The target is a DUF4352 domain-containing protein from Actinomycetota.

Target sequence: MAKVQAAILSDVAYIRDGLVYLLAGGINRVTTELPGTLNVALTVMVELEAIEFGQTHQITVKIVHADSATRVGEASGQFHSGDTSKLGPGEPMLLPLVVPLKGINLPMYGPYDIHVSVNGEPQQLLTFRALAPRR

Starting nanobody, numbered sequentially along the chain rather than by an antibody scheme: QVQLVESGGGLVQPGGSLRLSCAASGFFQHFETWSWVRQAPGEGFEWVSSITQAAIMTDGDSAKGRFTTSRDDAKNTLYLQMSNLQPEDTGVYYCATMDMIIKSSAQNSWGQGTQVTVSS

Backbone model:
Amino acid sequence: MAKVQAAILSDVAYIRDGLVYLLAGGINRVTTELPGTLNVALTVMVELEAIEFGQTHQITVKIVHADSATRVGEASGQFHSGDTSKLGPGEPMLLPLVVPLKGINLPMYGPYDIHVSVNGEPQQLLTFRALAPRR
Amino acid sequence: QVQLVESGGGLVQPGGSLRLSCAASGFFQHFETWSWVRQAPGEGFEWVSSITQAAIMTDGDSAKGRFTTSRDDAKNTLYLQMSNLQPEDTGVYYCATMDMIIKSSAQNSWGQGTQVTVSS
């Protein structure tokens, strides 16, 4: 079963040579006037076991304002193992995915939840808060 | 220096289709992550999709199953197939090979953009 090992919000993330390069990891607050905009990168590290190689997998990311249950954004994708020829017998693969969460409207202050699902199964929950600028 | 050239935009009626291309040229031509972003007049940048060798990620709100992203590494080209276009899809579409799409004002590898106009 494809399994999320880690998920993190950052300012910038991209993949090169199977590795993630990211800056300002660990974002959990956004200071903004309303209407606000979320502009972050979500990195998701997925572990694939050998029996899962060659299959196409689904990932869904939903962003919800926690108190009102209002959905403010969604991203989805398909992924697969890619080249497994360098893995030993039975060796799992750790596959990085980067989901740019750019331009997502934030209509309200308060807590937001980011729900990460793989193959329809909830795997990870991240949270952040939208806060008013101090005056 | 890597240069990105977007093409394939134009004026279409609602319900129409377009295929955007992003050709990369210059000294560095193999990219792990390629993205489409767009900008409507007076708005900030909005992420549309990203693709690597192993994954395609798409914004669920803007795509709604209408956009397909692909890459041709031999031609160093990224594609965005858009179908059933609506007026809200109007904007300038850009590709990027570094993750500058998170920082709207900074870019090293963004192209000039291609205009898509959907007019009723």
């Amino acid at each position: 079963m494809a399994k999320v090992q880690a998920a993190i919000l950052s300012d910038v993330a991209y993949i090169r040579d199977g590795l993630v390069y990211l800056l300002a990891g660990g974002i959990n607050r956004v200071t903004t006037e309303l209407p606000g905009t979320l502009n972050v990168a979500l990195t998701v590290m997925v572990e694939l076991e050998a029996i899962e190689f060659g299959q196409t997998h689904q990932i869904t990311v939903k962003i919800v304002h926690a108190d009102s249950a209002t959905r403010v954004g969604e991203a989805s994708g398909q992924f697969h193992s890619g080249d497994t020829s360098k893995l030993g017998p039975g060796e799992p693969m750790l596959l990085p995915l980067v989901v740019p969460l750019k331009g997502i409207n934030l209509p309200m202050y308060g807590p937001y939840d980011i729900h990460v699902s793989v193959n329809g199964e909830p795997q990870q929950l991240l949270t952040f808060r939208a806060l008013a600028p101090r005056r | 220096q890597v240069q990105l050239v977007e093409s394939g935009g134009g004026l279409v009626q609602p319900g129409g289709s377009l295929r955007l291309s992003c050709a990369a040229s210059g000294f560095f031509q193999h990219f792990e992550t390629w993205s489409w972003v767009r900008q409507a007049p007076g708005e900030g940048f909005e992420w549309v999709s990203s693709i690597t060798q192993a994954a395609i990620m798409t914004d669920g709100d803007s795509a709604k199953g209408r956009f397909t992203t692909s890459r041709d590494d031999a031609k160093n080209t990224l594609y965005l197939q858009m179908s059933n276009l609506q007026p809200e899809d109007t904007g300038v579409y850009y590709c990027a090979t570094m993750d500058m799409i998170i920082k709207s004002s900074a870019q090293n590898s963004w192209g000039q953009g291609t205009q898509v106009t959907v007019s009723s």

All structures and binding outcomes described here are computational predictions, and none has been measured in an experiment.

The first trial combines A54→V in the binder's CDR2 with I101→P in CDR3. A54 forms a backbone-to-backbone hydrogen bond with target H80 and rests against target L95, while I101 only grazes target K102. The variant is predicted to bind more tightly and becomes the parent sequence. V54 keeps the hydrogen bond and now packs against H80, and P101 lies against target Y14. Binder E32 also gains a hydrogen bond to the backbone of target D17, and binder W47 meets target K102. Valine's extra bulk and proline's rigidity could each contribute, but their effects are not separated.

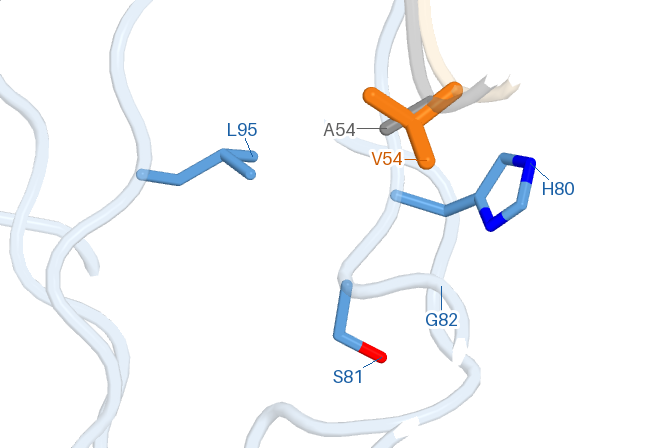
A54→V with target H80, S81, G82 and L95, showing the old side chain in gray, the new one in orange and target residues in blue. Only one of the repeated predictions is pictured each time, with dashes for its possible hydrogen bonds; the text goes by what most predictions agree on, which may be fewer bonds.

The second trial makes two CDR3 mutations, P101→S and S104→A. P101 sits against target Y14, whereas S104 has no lasting contact. The modelled interaction is essentially unchanged, and the parent sequence stays. Neither new residue holds on to the target, but binder M100 now packs against Y14, which may compensate for the missing proline.

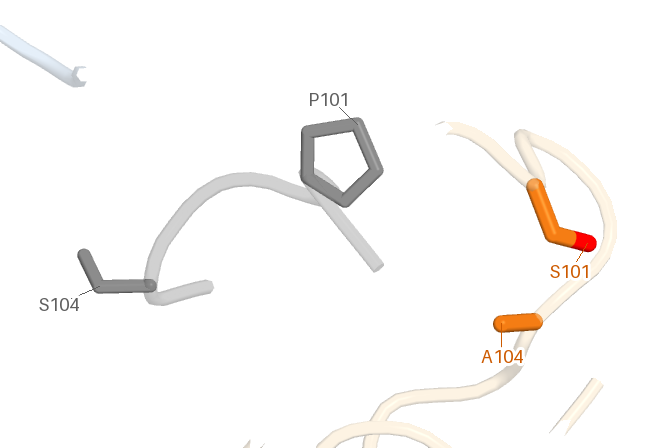
P101→S and S104→A, with no target residue near enough to draw.

The third trial introduces E32→I in CDR1 with V54→S and I56→K in CDR2. E32 lies against target I15 and R16 and bonds to the backbone of target D17, despite sharing that residue's charge. V54 and I56 pair through their backbones with target H80 and Q78. The predicted effect is strongly negative, and the mutations are discarded. No reliable binding pose emerges. Replacing two β-branched residues may weaken the CDR2 strand pairing, and isoleucine cannot supply glutamate's side-chain hydrogen bond, but no single mutation can be blamed.

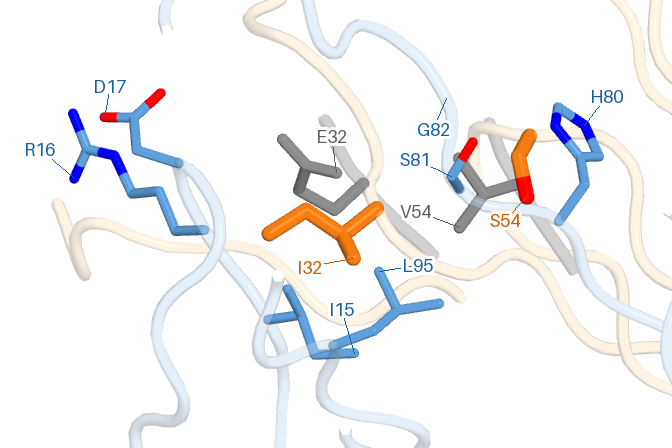
E32→I and V54→S on the parent's pose, with target I15, R16, D17, H80, S81, G82 and L95.

In the fourth trial, CDR3 receives D99→V and K103→N. D99 brushes target Y14 and I15, and K103 forms a salt bridge with target D11. The pair is predicted to be harmless, though without benefit, and is not kept. V99 packs against target P100, while N103 has no persistent partner. Either the salt bridge is worth little, or the new packing, including binder M100 against target V12, offsets its loss.

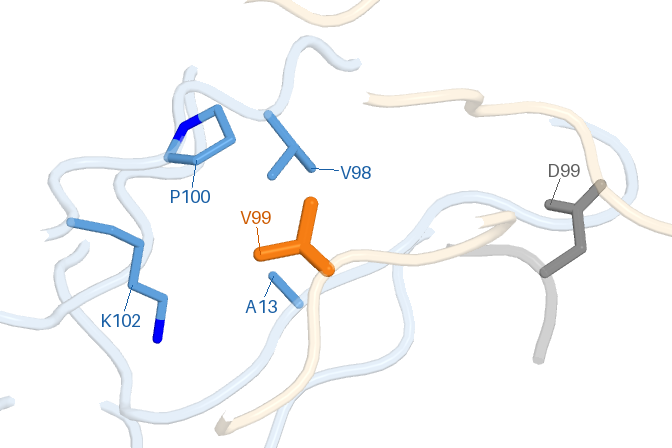
D99→V with target A13, V98, P100 and K102.

The fifth trial pairs V54→A with P101→G, at binder positions that touch target H80 and Y14 respectively. This variant is predicted to bind more weakly and is set aside. It yields no dependable pose from which to read contacts. Since serine was tolerated at 101, the loss of proline alone is an unlikely explanation. The smaller side chain at 54, glycine's flexibility, or both may be responsible.

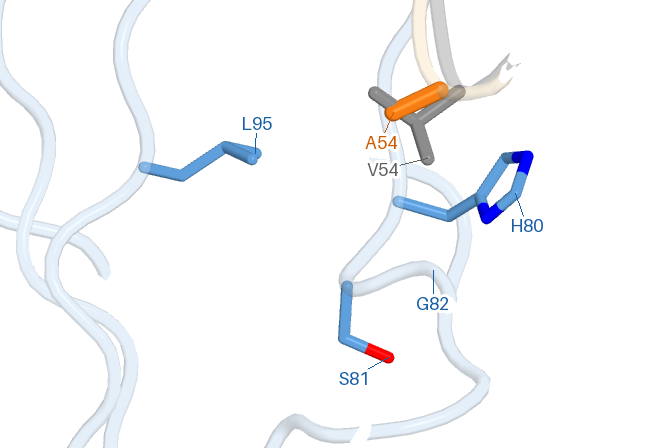
V54→A with target H80, S81, G82 and L95.

The sixth trial tests Q53→L, at a CDR2 residue that makes only glancing contact with target H80. The modelled interaction gets much weaker, so glutamine stays. The variant cannot be placed on the target with confidence, and so faint an original contact does not explain the size of the loss. A polar residue may help shape the turn leading into the pairing strand.

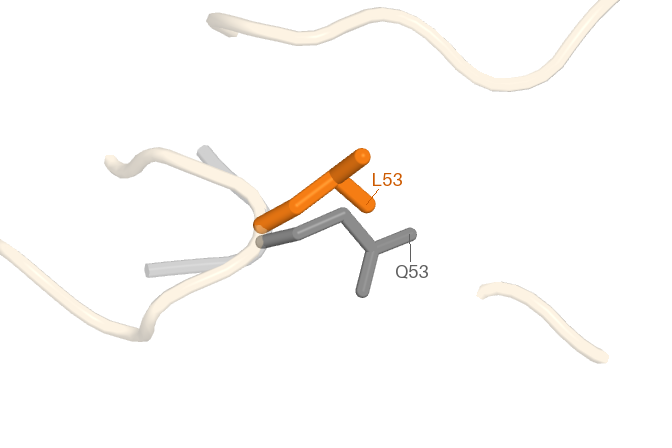
Q53→L on the parent's pose, with no target residue close enough to show.

The seventh trial makes E32→Y, replacing the CDR1 glutamate that packs against target I15 and R16 and bonds to the backbone of target D17. The mutation is predicted to be harmful and is dropped. Again no trustworthy pose is found. Removing the like charge near D17 is evidently not enough to help, and a rigid aromatic ring may fit poorly where a flexible, polar side chain sat.

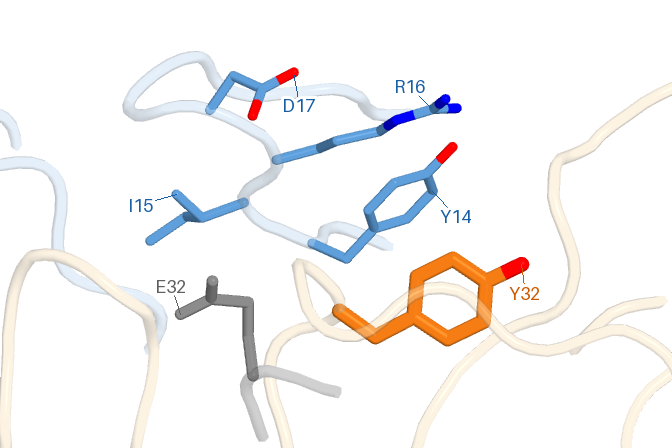
E32→Y with target Y14, I15, R16 and D17.

The eighth trial places S104→K in CDR3, where serine has no regular contact with the target. Predicted binding stays about level, and the parent sequence is retained. Lysine finds no partner either, so this position probably faces solvent. Elsewhere, binder V54 gains packing against target L95, while binder W47 loses a backbone hydrogen bond with target K102.

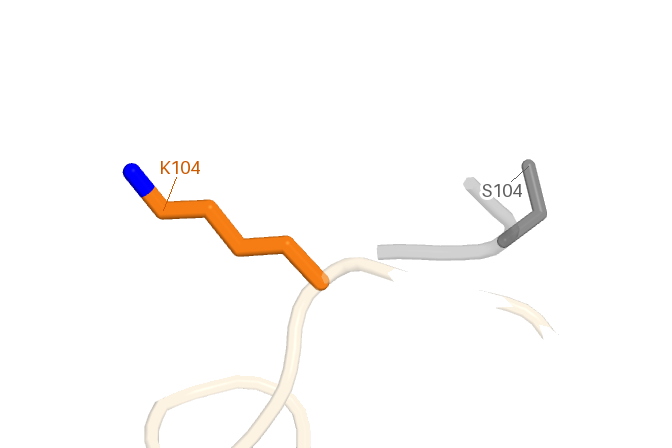
S104→K, with no target residue within drawing range.

The ninth trial alters CDR2 with A55→V, M57→W and D59→W. A55 touches target F79, M57 lies against target I59, S76, G77 and V99, and D59 skims target E74, A75 and I104. The modelled interaction gets stronger, and all three mutations enter the parent sequence. V55 reaches target L97 as well as F79. W57 keeps methionine's partners, adds target V61 and A75, and hydrogen-bonds to the backbone of target V98. W59 covers target A75, V99 and P100. The pose shifts, taking binder W47 off A75 and P100 and costing binder E32 its bond to target D17. Larger nonpolar side chains probably fill this hydrophobic surface more completely, and an acid near target E74 is gone, though the gain belongs to the set as a whole.

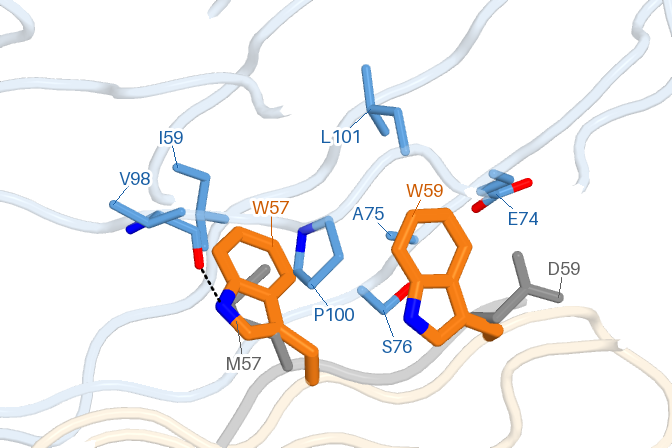
M57→W and D59→W with target I59, E74, A75, S76, V98, P100 and L101.

The tenth trial examines T58→A in CDR2, where threonine pairs through its backbone with target S76. The predicted effect is neutral, and the mutation is not adopted. Alanine makes the same hydrogen bond, which suggests that threonine's hydroxyl contributes little.

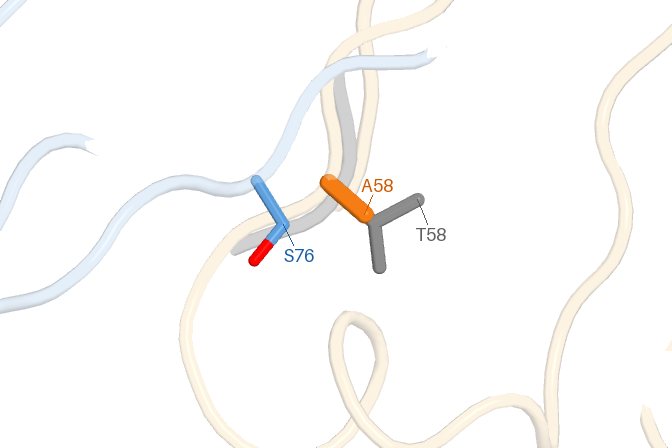
T58→A beside target S76.

The eleventh trial makes T58→I at the same position, again opposite target S76. The variant is predicted to bind more tightly and becomes the parent sequence. The backbone bond persists and no new contact appears, so the contacts do not account for the gain. Isoleucine may help by combining a strand-favoring shape with greater nonpolar bulk, a combination that neither threonine nor alanine offers.

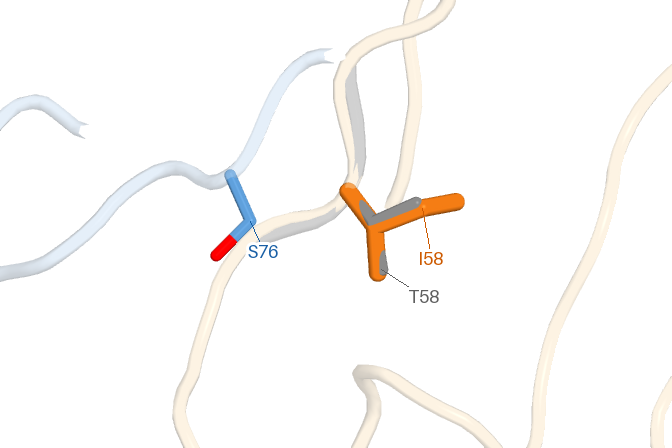
T58→I beside target S76.

The twelfth trial brings M100→Q, I102→K and A106→P into CDR3. M100 packs against target R16 and Y21, while I102 and A106 have no sustained contacts. Together they leave predicted binding much as it was, and none is carried forward. Q100 lies against the target's K102, the binder's new K102 forms a salt bridge with target D11, and P106 stays clear of the target. Binder E32 loses its packing against target I15. As in the fourth trial, a bridge to D11 seems to count for little, perhaps because water competes for exposed charges.

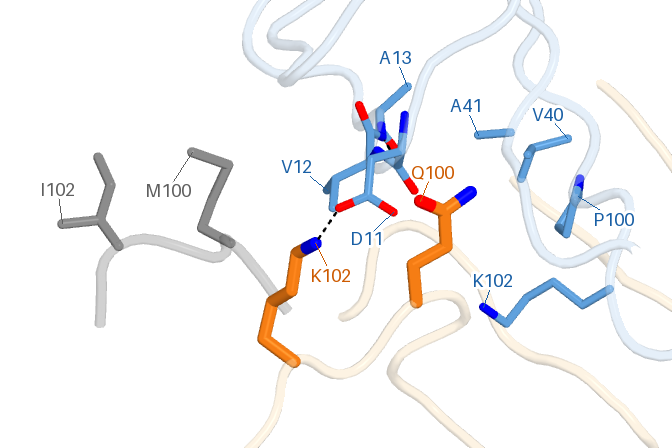
M100→Q and I102→K with target D11, V12, A13, V40, A41, P100 and K102.

The thirteenth trial isolates M100→Q, replacing the methionine that rests on target R16 and Y21. It is predicted to make no real difference, and the parent sequence stands. Glutamine just grazes target Y14, so methionine's packing appears dispensable.

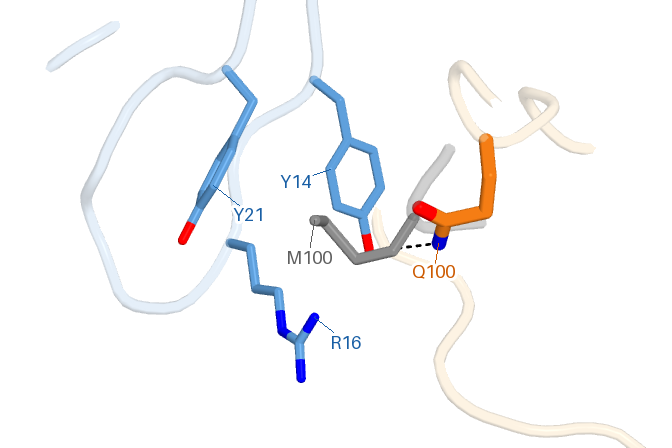
M100→Q with target Y14, R16 and Y21.

The fourteenth trial introduces F31→E in CDR1, where phenylalanine has no stable contact with the target. The predicted effect is negative, and F31 is retained. Glutamate packs against target I15 and R16 and bonds to the backbone of target D17 and G18, but it also brings a negative charge close to D17. Meanwhile, binder E32 leaves I15, binder M100 leaves R16, and binder W57 loses its bond to target V98. The new contacts thus seem to come at the expense of existing ones, and phenylalanine may also support the loop from within.

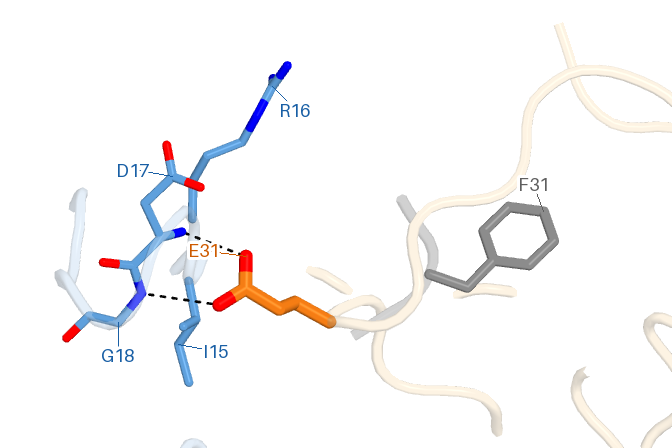
F31→E with target I15, R16, D17 and G18.

The fifteenth trial tests A106→P alone, at a CDR3 position that does not engage the target. The modelled interaction is neither stronger nor weaker, and alanine remains. Proline also makes no steady contact, and any stiffening of the loop here appears to matter little.

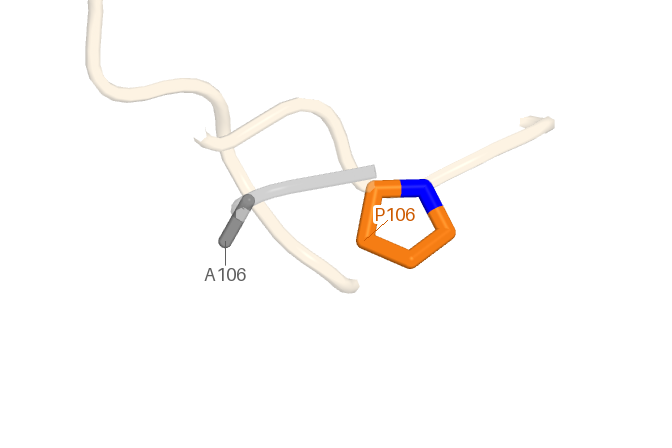
A106→P, with no target residue near enough to draw.

The sixteenth trial makes Q53→D in CDR2, where the backbone of Q53 now hydrogen-bonds to target H80. The mutation is predicted to be helpful and is kept. Aspartate preserves that bond and adds no other, so the contacts leave the improvement unexplained. Aspartate often stabilizes turns, and such a role would fit the poor showing of leucine here in an earlier parent sequence.

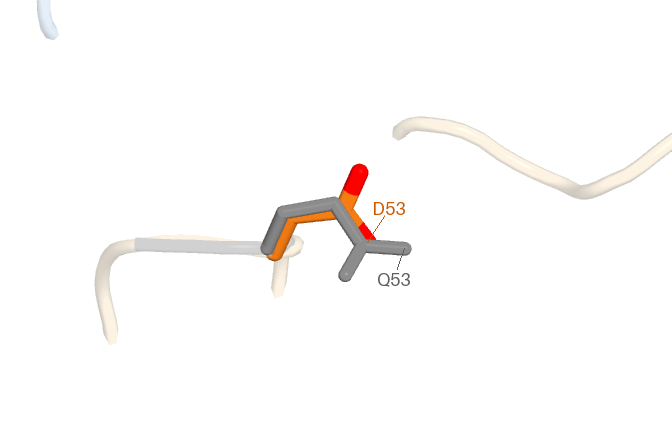
Q53→D, with no target residue close enough to show.

The best design carries Q53→D, A54→V, A55→V, M57→W, T58→I, D59→W and I101→P. It is predicted to bind much more tightly than the starting nanobody, and its interface is modelled with confidence.

Final sequence: QVQLVESGGGLVQPGGSLRLSCAASGFFQHFETWSWVRQAPGEGFEWVSSITDVVIWIWGDSAKGRFTTSRDDAKNTLYLQMSNLQPEDTGVYYCATMDMPIKSSAQNSWGQGTQVTVSS

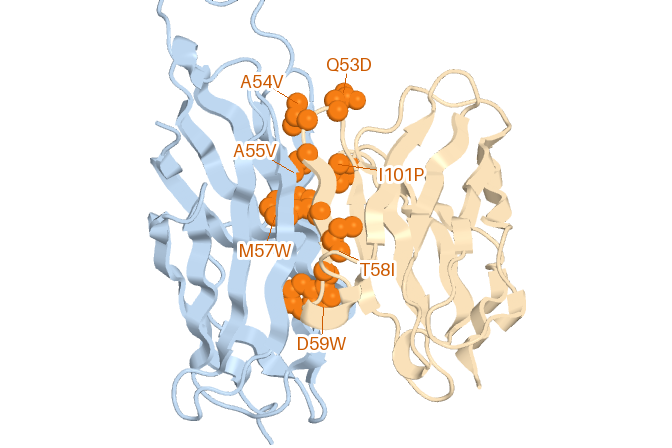
The final complex, with the target in pale blue, the binder in pale orange and side chains that differ from the start as orange spheres.

Above all, the predictions favor a binder that lays a strand alongside this target. Binder positions 54, 56, 58 and 60 pair through their backbones with target H80, Q78, S76 and E74, and the best design has nonpolar, β-branched residues at the first three. The intervening positions appear to want hydrophobic bulk: valine at 55 against target F79 and L97, tryptophan at 57 against target I59, V61 and V99, and tryptophan at 59, which ends up against target I63, A75 and I104. The binder's framework completes the interface, with W47 on target A75, V99 and P100, and with D61 and K64 forming salt bridges to target R71 and E74 respectively.

Around this core, the predictions favor a polar residue at binder position 53, preferably aspartate, and retention of F31 and E32. The substitutions to avoid are leucine at 53, glutamate at 31 and tyrosine at 32. Shrinking V54 is also suspect, although it was tried only alongside other mutations. CDR3 touches target Y14 and R16 through M100 and P101 but tolerates considerable change, and neither a salt bridge to target D11 nor substitution at binder positions 104 and 106 brings a predicted gain.